# Designing a minibinder for the small subunit processome component 20 homolog

The target was the small subunit processome component 20 homolog of Cacopsylla melanoneura, and the sequence used may be just one domain of it.

Target sequence: MCFNWLAALAVKLSADELQSIALSALAPLVREMGTTEEKYADIRQAASEAANYYKKRLGSEVYLKLVATLQQRQDVRKAARKKERAQELIKNPQTAAKRKITKQLKRKEQKKKKMEIIKMKNKHKVK

Starting binder, 68 residues: SSLSYRELLEMALENTKYHKKYMGDDGQRKFDALEEKIEEALKQGTDDKEEVISLIKEYFSILEDYLN

Predicted structure:
């Protein structure tokens, strides 16, 4: 669904409007185009097709510069997240371990309750 | 010329609803606020191209922050 909307933007916006949002609109497309898992092949293809509308509207030179910028930003963010996670584990090793144990215990408890009630149930976050 | 700015906002609204399912609490809050802005603009029958583009830019700003 999202990729159809991104393609519609590339088709319908004026040149000035498109240029103002192109970097941002390409971000989710470039992210999906970079996946390697076989189960996401259809999503990669859809992202590539949507991105092609931006390439045609912006021209290959501008398009490739935007894609390179996005890939560099993604690499920097991945490195920063890995560093932050590693630092957090060093800084708060007991807190992380305590959280894991607590979560594990809560899951065990929930499973016991399910079995008693014969039905379903942790955590804590909704998506 | 066939797809109006109103229709682009309607599609944006559907995309905010779709993405909320896969975000943490902060991302969901930001998209909830954007959703309200889009619904209000659609209710008022916006003709303002700059308003539509501004809302679309806000959508992408939230999405980029989610990746952080």
């Amino acid at each position: 669904m999202c990729f159809n909307w991104l393609a519609a933007l590339a088709v319908k916006l004026s040149a000035d409007e498109l240029q103002s949002i192109a970097l941002s609109a390409l971000a989710p497309l470039v992210r999906e185009m970079g996946t390697t898992e076989e189960k996401y092949a259809d999503i990669r293809q859809a992202a590539s097709e949507a991105a092609n509308y931006y390439k045609k509207r912006l021209g290959s030179e501008v398009y490739l510069k935007l894609v390179a910028t996005l890939q560099q930003r993604q690499d920097v963010r991945k490195a920063a997240r890995k560093k932050e996670r590693a630092q957090e584990l060093i800084k708060n090793p007991q807190t992380a371990a305590k959280r894991k144990i607590t979560k594990q215990l809560k899951r065990k408890e929930q499973k016991k309750k399910k079995m008693e009630i014969i039905k379903m149930k942790n955590k804590h976050k909704v998506k | 010329s066939s797809l109006s700015y109103r229709e682009l906002l309607e599609m944006a609204l559907e995309n905010t609803k779709y993405h909320k399912k896969y975000m943490g609490d902060d991302g969901q809050r930001k998209f909830d606020a954007l959703e309200e802005k889009i619904e209000e603009a659609l209710k008022q029958g916006t003709d303002d191209k700059e308003e539509v583009i501004s809302l679309i830019k806000e959508y992408f700003s939230i999405l980029e922050d989610y990746l952080n």

The site was mostly helical. It included the target's nonpolar Trp5, Leu6, Ala8, Leu9, Leu13, Ile21, Ala25 and Pro28, along with its charged Lys12, Glu17, Arg31 and Arg73. The starting binder faced it with helices 1 and 3. All structures and outcomes here were computed by a model, and none was measured experimentally.

## Round 1: leucine 8 to phenylalanine, tyrosine 59 to valine, phenylalanine 60 to tyrosine

This variant came out far behind the starting design in predicted affinity. The binder's Leu8 and Tyr59 had contacted the target's Trp5, while its Phe60 lay against the target's Trp5, Leu6, Leu9, Ser24 and Ala25. The variant could not be placed reliably. A bulkier residue, a lost ring or a hydroxyl in a largely nonpolar patch could each have been responsible.

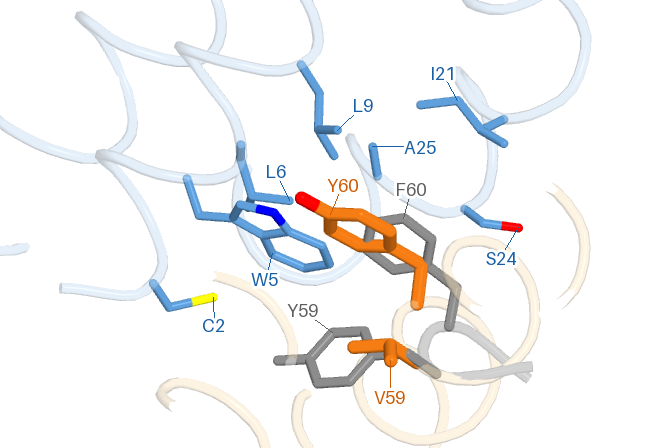
Substitutions at binder positions 59 and 60, overlaid on the earlier pose near target Trp5, Leu6 and Leu9, with old side chains gray, new ones orange and target residues blue. Here and below, any dashes link polar atoms that lie close in one sampled model; the text goes by what most predictions agree on, which may be fewer bonds.

## Round 2: serine 2 to aspartate, tyrosine 5 to serine, tyrosine 59 to valine

After these substitutions, predicted affinity was lower, and the pose was uncertain. The binder's Ser2 had only grazed the target, but its Tyr5 had covered target Leu13 and hydrogen-bonded to target Glu17. Replacing both tyrosines with small residues probably removed useful packing surface.

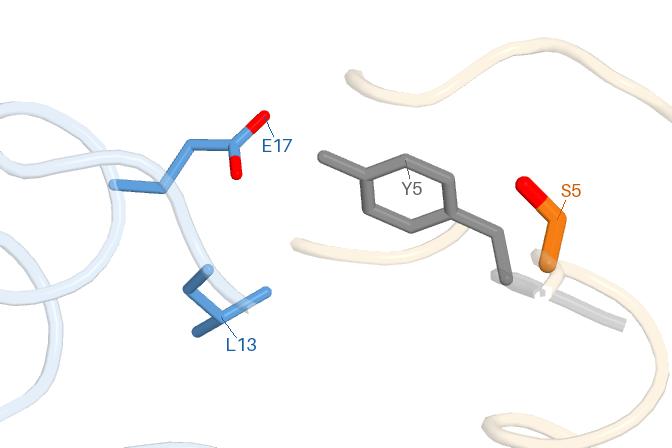
Binder tyrosine 5 to serine, overlaid on the earlier pose beside target Leu13 and Glu17.

## Round 3: isoleucine 56 to leucine

The predicted verdict on this substitution was unfavorable. In helix 3, the binder's Ile56 had rested on the target's Trp5 and Leu9, and with leucine no dependable pose emerged. The two side chains are equal in size but branch differently, so shape appeared to matter here.

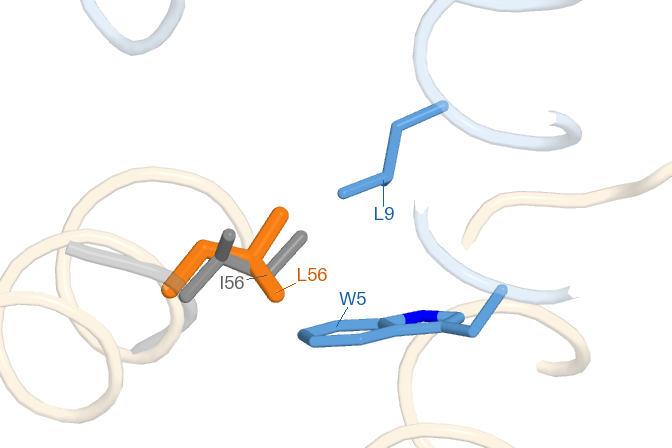
Binder isoleucine 56 to leucine, overlaid on the earlier pose with target Trp5 and Leu9.

## Round 4: tyrosine 5 to alanine, lysine 49 to glutamate, glutamate 64 to arginine, leucine 67 to phenylalanine

The model estimated that these substitutions diminished binding, and it left the pose unresolved. The binder's Glu64 had formed salt bridges with the target's Arg73 and Arg77, and its Lys49 had sat near the target's Glu17. Both charge reversals may have introduced repulsion, although the lost ring at position 5 and the added one at 67 could also have contributed.

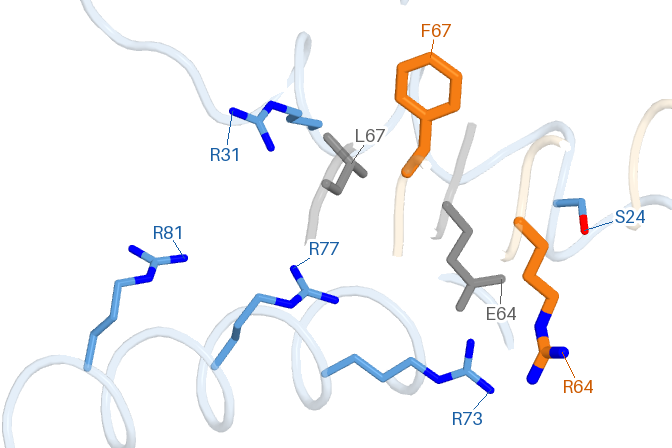
Binder leucine 67 to phenylalanine and glutamate 64 to arginine, with target Arg31, Arg73, Arg77 and Arg81.

## Round 5: leucine 67 to glutamine

As a result of this substitution, predicted affinity increased. The binder's Leu67, in the terminal loop, had leaned on target Arg31 and made a backbone hydrogen bond to target Arg81. Gln67 made no lasting contact, so the contacts did not explain the gain. The variant became the best design so far.

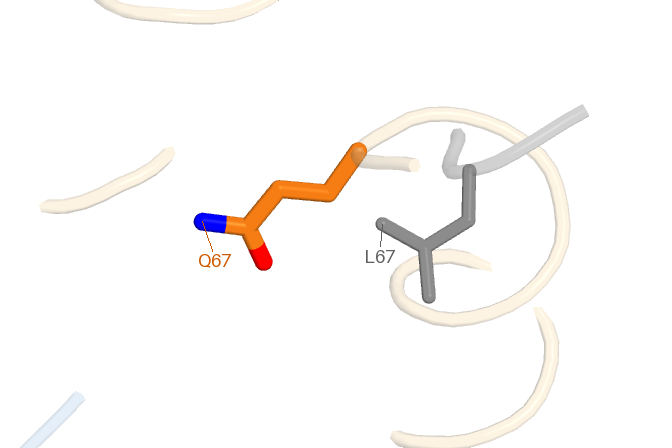
Binder leucine 67 to glutamine, with the old binder overlaid on the new pose and no target residue near enough to draw.

## Round 6: leucine 3 to methionine, phenylalanine 60 to arginine, glutamate 64 to lysine

With these substitutions, the binder was predicted to rank far below the best design so far, and its placement was unreliable. Its Leu3 had touched target Ala8, its Phe60 had occupied the nonpolar patch, and its Glu64 had paired with target Arg73. Burying a charge at position 60 would be costly, and lysine at 64 could have added repulsion.

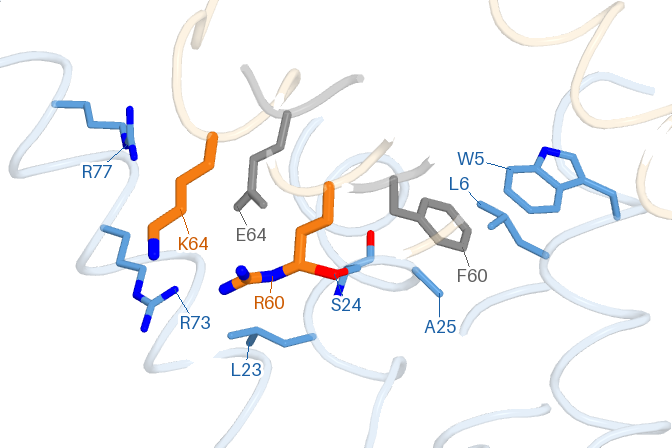
Binder phenylalanine 60 to arginine and glutamate 64 to lysine, with target Trp5, Leu6, Arg73 and Arg77.

## Round 7: serine 4 to glutamate, alanine 12 to glycine, tyrosine 59 to phenylalanine

This variant came out far ahead in computed affinity and was carried forward. The binder's Phe59 kept tyrosine's contacts with target Met1 and Trp5, while its Gly12 only brushed the tryptophan that alanine had pressed against. Binder position 4 still barely reached target Lys12.

Elsewhere, binder Glu7 gained a salt bridge to target Lys12, and binder Leu8 reached target Leu13, although binder Tyr5 and Phe60 gave up some packing. Removing a methyl and a hydroxyl near the target's Trp5 may have let the helices settle differently, but no substitution was tested alone.

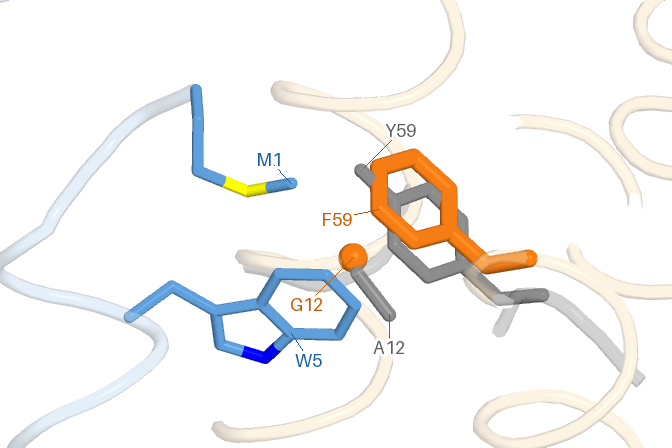
Binder tyrosine 59 to phenylalanine and alanine 12 to glycine, beside target Met1 and Trp5.

## Round 8: glutamate 64 to lysine

After this substitution, modelled affinity was lower. The binder's Glu64 had formed a salt bridge with target Arg77, whereas Lys64 put a positive charge close to target Arg73. As the only change, it suggested that this arginine-rich edge disfavored a positive partner.

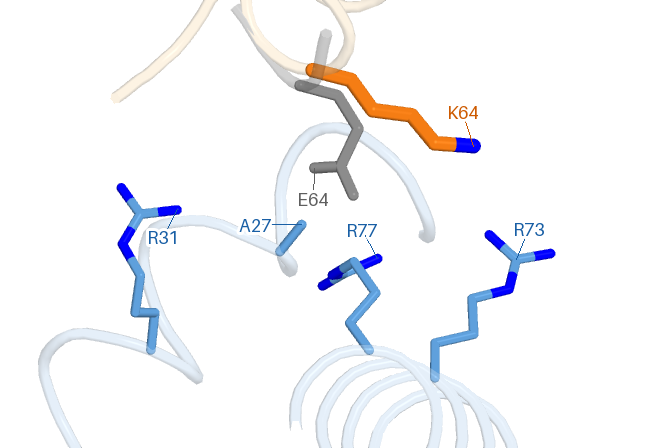
Binder glutamate 64 to lysine, with target Arg31, Arg73 and Arg77.

## Round 9: glutamate 7 to glutamine, phenylalanine 59 to methionine, leucine 63 to tyrosine, glutamate 64 to aspartate

The predicted verdict was roughly neutral, and the substitutions were not kept. The binder's Gln7 lost the salt bridge to target Lys12, and its Asp64 traded target Arg77 for a hydrogen bond to target Ser24. Binder Met59 and Tyr63 still packed against target Trp5 and Met1, respectively. Either the salt bridges were dispensable, or new packing elsewhere made up for them.

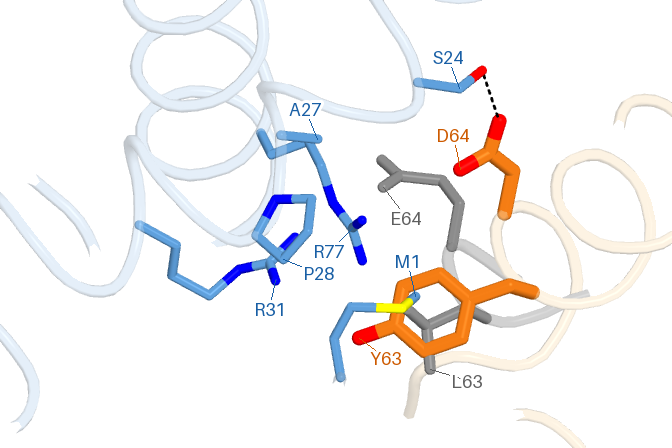
Binder glutamate 64 to aspartate and leucine 63 to tyrosine, with target Met1, Ser24, Pro28 and Arg77.

## Round 10: methionine 11 to valine, phenylalanine 59 to serine, phenylalanine 60 to isoleucine, leucine 63 to isoleucine

The model estimated that these substitutions greatly diminished binding, and it found no trustworthy pose. All four original side chains had packed against the target, between them covering its Met1, Trp5, Leu6, Ala8 and Leu9. Losing both rings and shortening the methionine probably left that surface poorly covered.

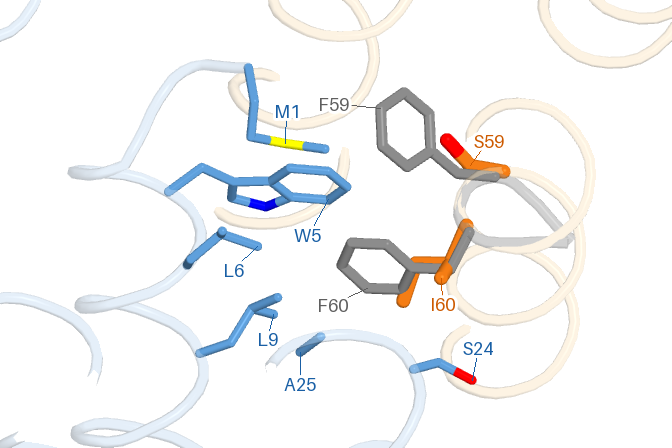
Binder phenylalanine 60 to isoleucine and phenylalanine 59 to serine, overlaid on the earlier pose near target Trp5, Leu6 and Leu9.

## Round 11: glutamate 4 to serine, tyrosine 5 to tryptophan, histidine 19 to asparagine, glutamine 67 to leucine

As a result of these substitutions, predicted affinity decreased. The binder's Trp5 lay on target Lys12 and Leu13, giving up tyrosine's hydrogen bond to target Glu17. Its Asn19 nearly lost target Met1, its Glu7 lost target Lys12, and its Leu67 made a backbone hydrogen bond to target Arg31. Undoing the glutamine from round 5 may have contributed to the decline.

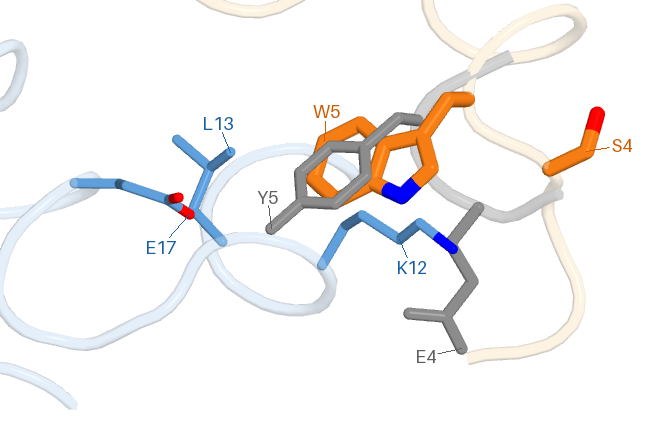
Binder tyrosine 5 to tryptophan and glutamate 4 to serine, with target Lys12, Leu13 and Glu17.

## Round 12: tyrosine 22 to alanine, glutamate 64 to phenylalanine, glutamine 67 to aspartate

With these substitutions, the binder was expected to rank far below the best design so far. Its Phe64 lost the salt bridge to target Arg77 and only skimmed target Pro28 and Arg31. Binder positions 22 and 67 had no stable target contact before or after. A nonpolar ring probably suited this polar edge poorly, though removing Tyr22 might also have disturbed the binder's fold.

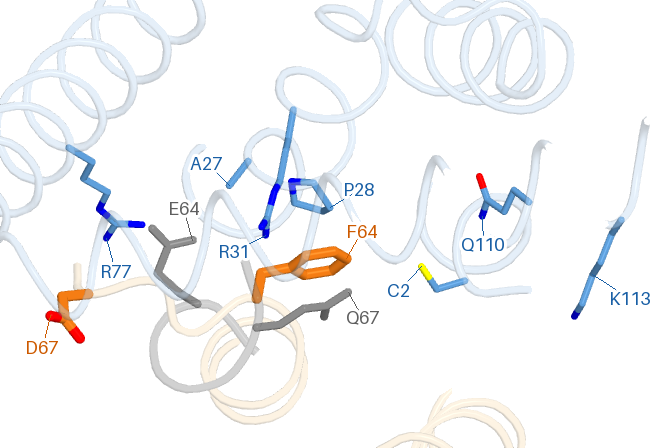
Binder glutamate 64 to phenylalanine and glutamine 67 to aspartate, with target Pro28, Arg31 and Arg77.

## Round 13: leucine 3 to isoleucine, tyrosine 5 to tryptophan, lysine 49 to arginine, isoleucine 53 to methionine

This variant came out ahead in predicted affinity and became the best design so far. The binder's Arg49 formed a salt bridge with target Glu17, which lysine had scarcely reached. Its Trp5 packed on target Leu13, its Met53 retained target Leu13 and Glu17, and its Ile3 made no consistent contact. Binder Glu64 switched from target Arg77 to Ser24.

Tryptophan had also appeared in round 11, so its value may have depended on context. Perhaps arginine took over the hold on the target's Glu17 that tyrosine had provided.

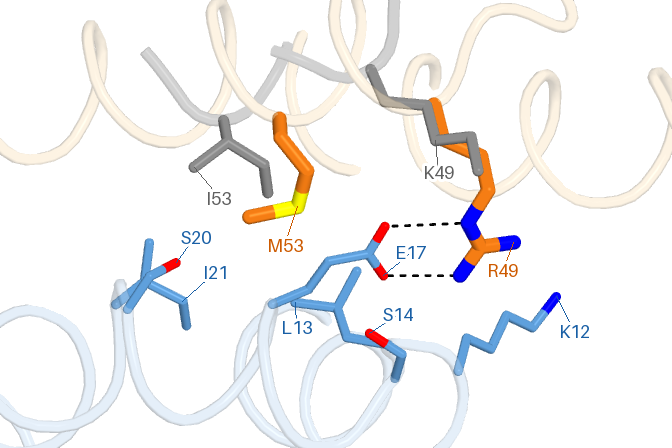
Binder isoleucine 53 to methionine and lysine 49 to arginine, with target Leu13, Glu17 and Ile21.

## Round 14: methionine 11 to glutamate, lysine 21 to leucine, arginine 49 to asparagine, lysine 57 to arginine

After these substitutions, computed affinity was lower. The binder's Glu11 kept target Trp5 but lost methionine's contacts with target Asn4 and Ala8, and its Asn49 gave up the salt bridge to target Glu17. Binder Arg57 exchanged packing on target Ile21 for a hydrogen bond to target Ser20, while binder Leu21 hardly met the target. The lost packing and charge pairing were both plausible causes.

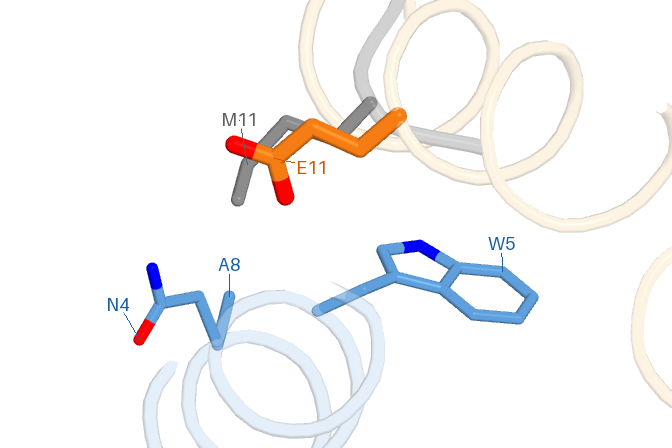
Binder methionine 11 to glutamate, with target Asn4, Trp5 and Ala8.

## Round 15: asparagine 15 to alanine, lysine 43 to alanine, lysine 57 to tyrosine, leucine 63 to phenylalanine

The predicted verdict was favorable, and all four substitutions were kept. The binder's Ala15 stayed on target Trp5 but lost asparagine's hydrogen bond to the backbone of target Cys2. Its Tyr57 lay against target Ile21, and its Phe63 reached target Pro28, where leucine had made no regular contact. Binder Phe60 regained target Trp5, while position 43 stayed outside the interface. Broader nonpolar coverage probably helped.

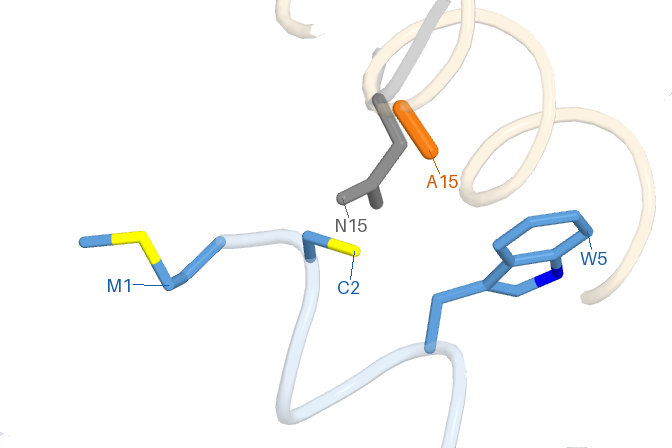
Binder asparagine 15 to alanine, with target Met1, Cys2 and Trp5.

## Round 16: alanine 15 to glutamine, histidine 19 to asparagine, aspartate 32 to serine, aspartate 65 to alanine

The model estimated that these substitutions left binding about the same, and they were not kept. The binder's Gln15 added target Met1 to its contact with target Trp5, while its Asn19 lost histidine's contact with target Cys2. Binder positions 32 and 65 remained off the interface. The small gain and loss may have cancelled.

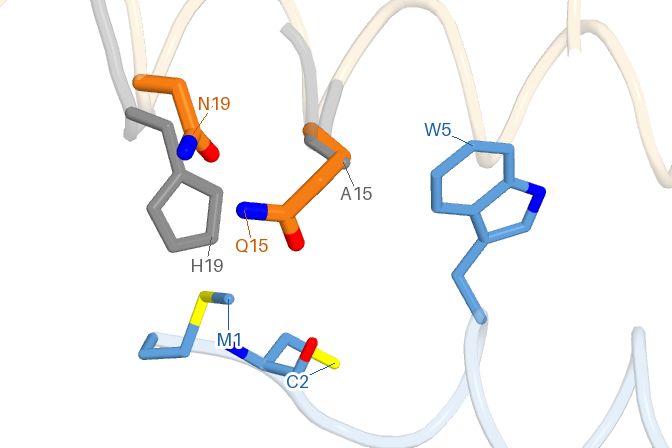
Binder alanine 15 to glutamine and histidine 19 to asparagine, with target Met1, Cys2 and Trp5.

## Round 17: arginine 49 to tryptophan

As a result of this substitution, predicted affinity fell sharply. The binder's Trp49 hydrogen-bonded to target Glu17 but could not form arginine's salt bridge. Binder Ile3 and Trp5 also lost contacts with target Lys12, although binder Glu4 gained a salt bridge to it. This single change suggested that a bulky neutral donor was a poor replacement for the positive charge.

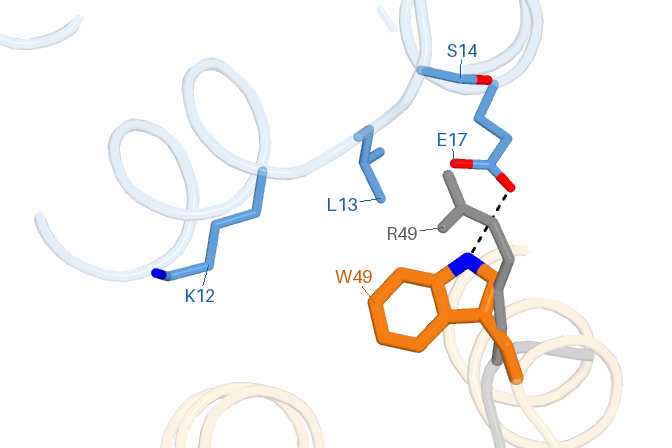
Binder arginine 49 to tryptophan, with target Lys12, Leu13, Ser14 and Glu17.

## Round 18: glutamine 28 to alanine, lysine 30 to arginine, serine 54 to proline

With these substitutions, the binder was predicted to rank about level with the best design so far, which was retained. None of the three positions held a contact with the target before or after, which probably explained the tolerance. Proline often disrupts helices, but no net penalty showed here.

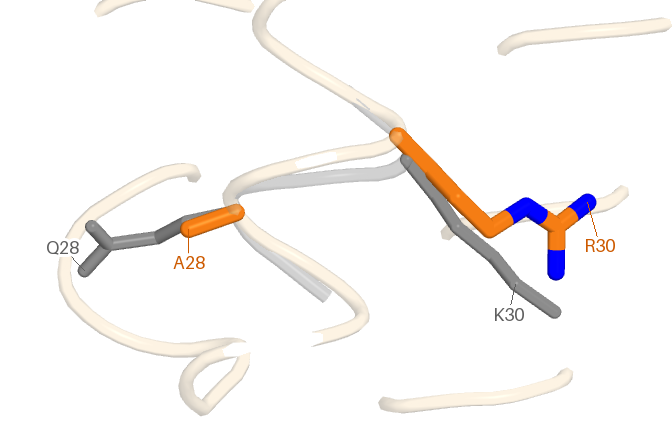
Binder glutamine 28 to alanine and lysine 30 to arginine, with no target residue near enough to draw.

## Round 19: alanine 15 to aspartate, aspartate 25 to proline, glutamate 64 to aspartate

This variant came out far behind in predicted affinity. The contacts changed little and did not explain the drop: the binder's Asp15 still touched target Trp5, and its Asp64 still hydrogen-bonded to target Ser24. A charge beside the target's tryptophan may have been costly, or Pro25 may have strained the binder's helix 2, away from the interface.

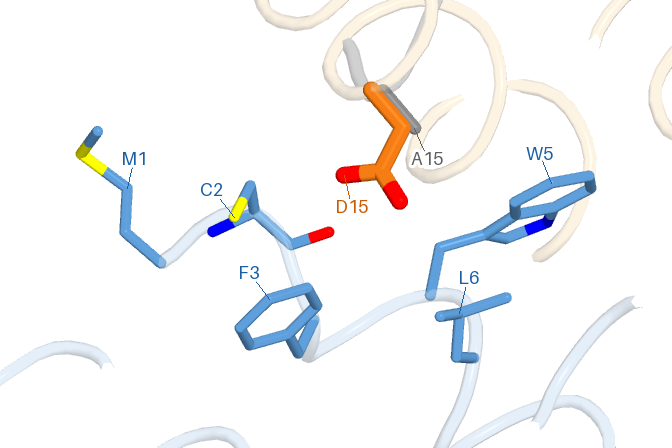
Binder alanine 15 to aspartate, with the old binder overlaid on the new pose near target Met1, Cys2 and Trp5.

## The best design

The round 15 design was the best overall, carrying the substitutions from rounds 5, 7, 13 and 15. Its predicted binding was far better than that of the start, and its interface was modelled with confidence.

Final sequence: SSIEWRELLEMGLEATKYHKKYMGDDGQRKFDALEEKIEEALAQGTDDREEVMSLIYEFFSIFEDYQN

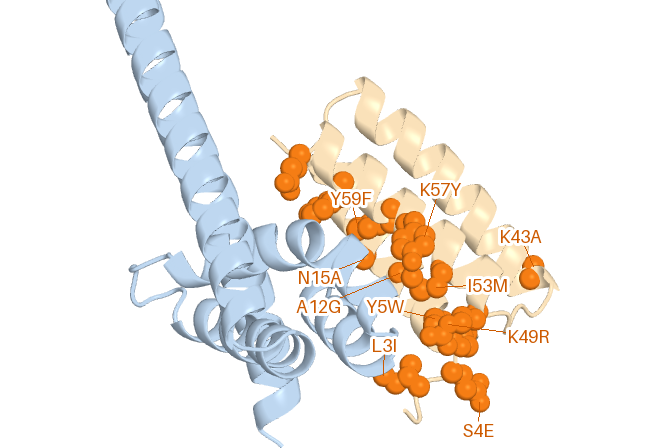
The final complex, with the target pale blue, the binder pale orange and side chains that differ from the start as orange spheres.

## What this target wants from a binder

The predictions favored nonpolar coverage of the target's Trp5, Leu6, Ala8 and Leu9, supplied by the binder's Leu8, Met11, Ile56, Phe59 and Phe60. Binder Trp5 and Met53 covered target Leu13, while binder Tyr57 and Phe63 extended the interface to target Ile21 and Pro28. Most of these were changed only in groups, so their individual contributions remained uncertain.

At the edges, the predictions favored arginine at binder position 49, opposite target Glu17, and an acidic residue at 64, near target Ser24 and the arginines. They preferred glutamine to leucine at 67, and the best design had glycine at 12 and an uncharged residue at 15, both near the target's tryptophan.

The clearest things to avoid, each predicted to weaken binding on its own, were leucine at binder position 56, lysine at 64 and tryptophan at 49. Grouped substitutions also argued against small residues at 5 or 59, negative charges at 11 or 15, and replacing Phe60.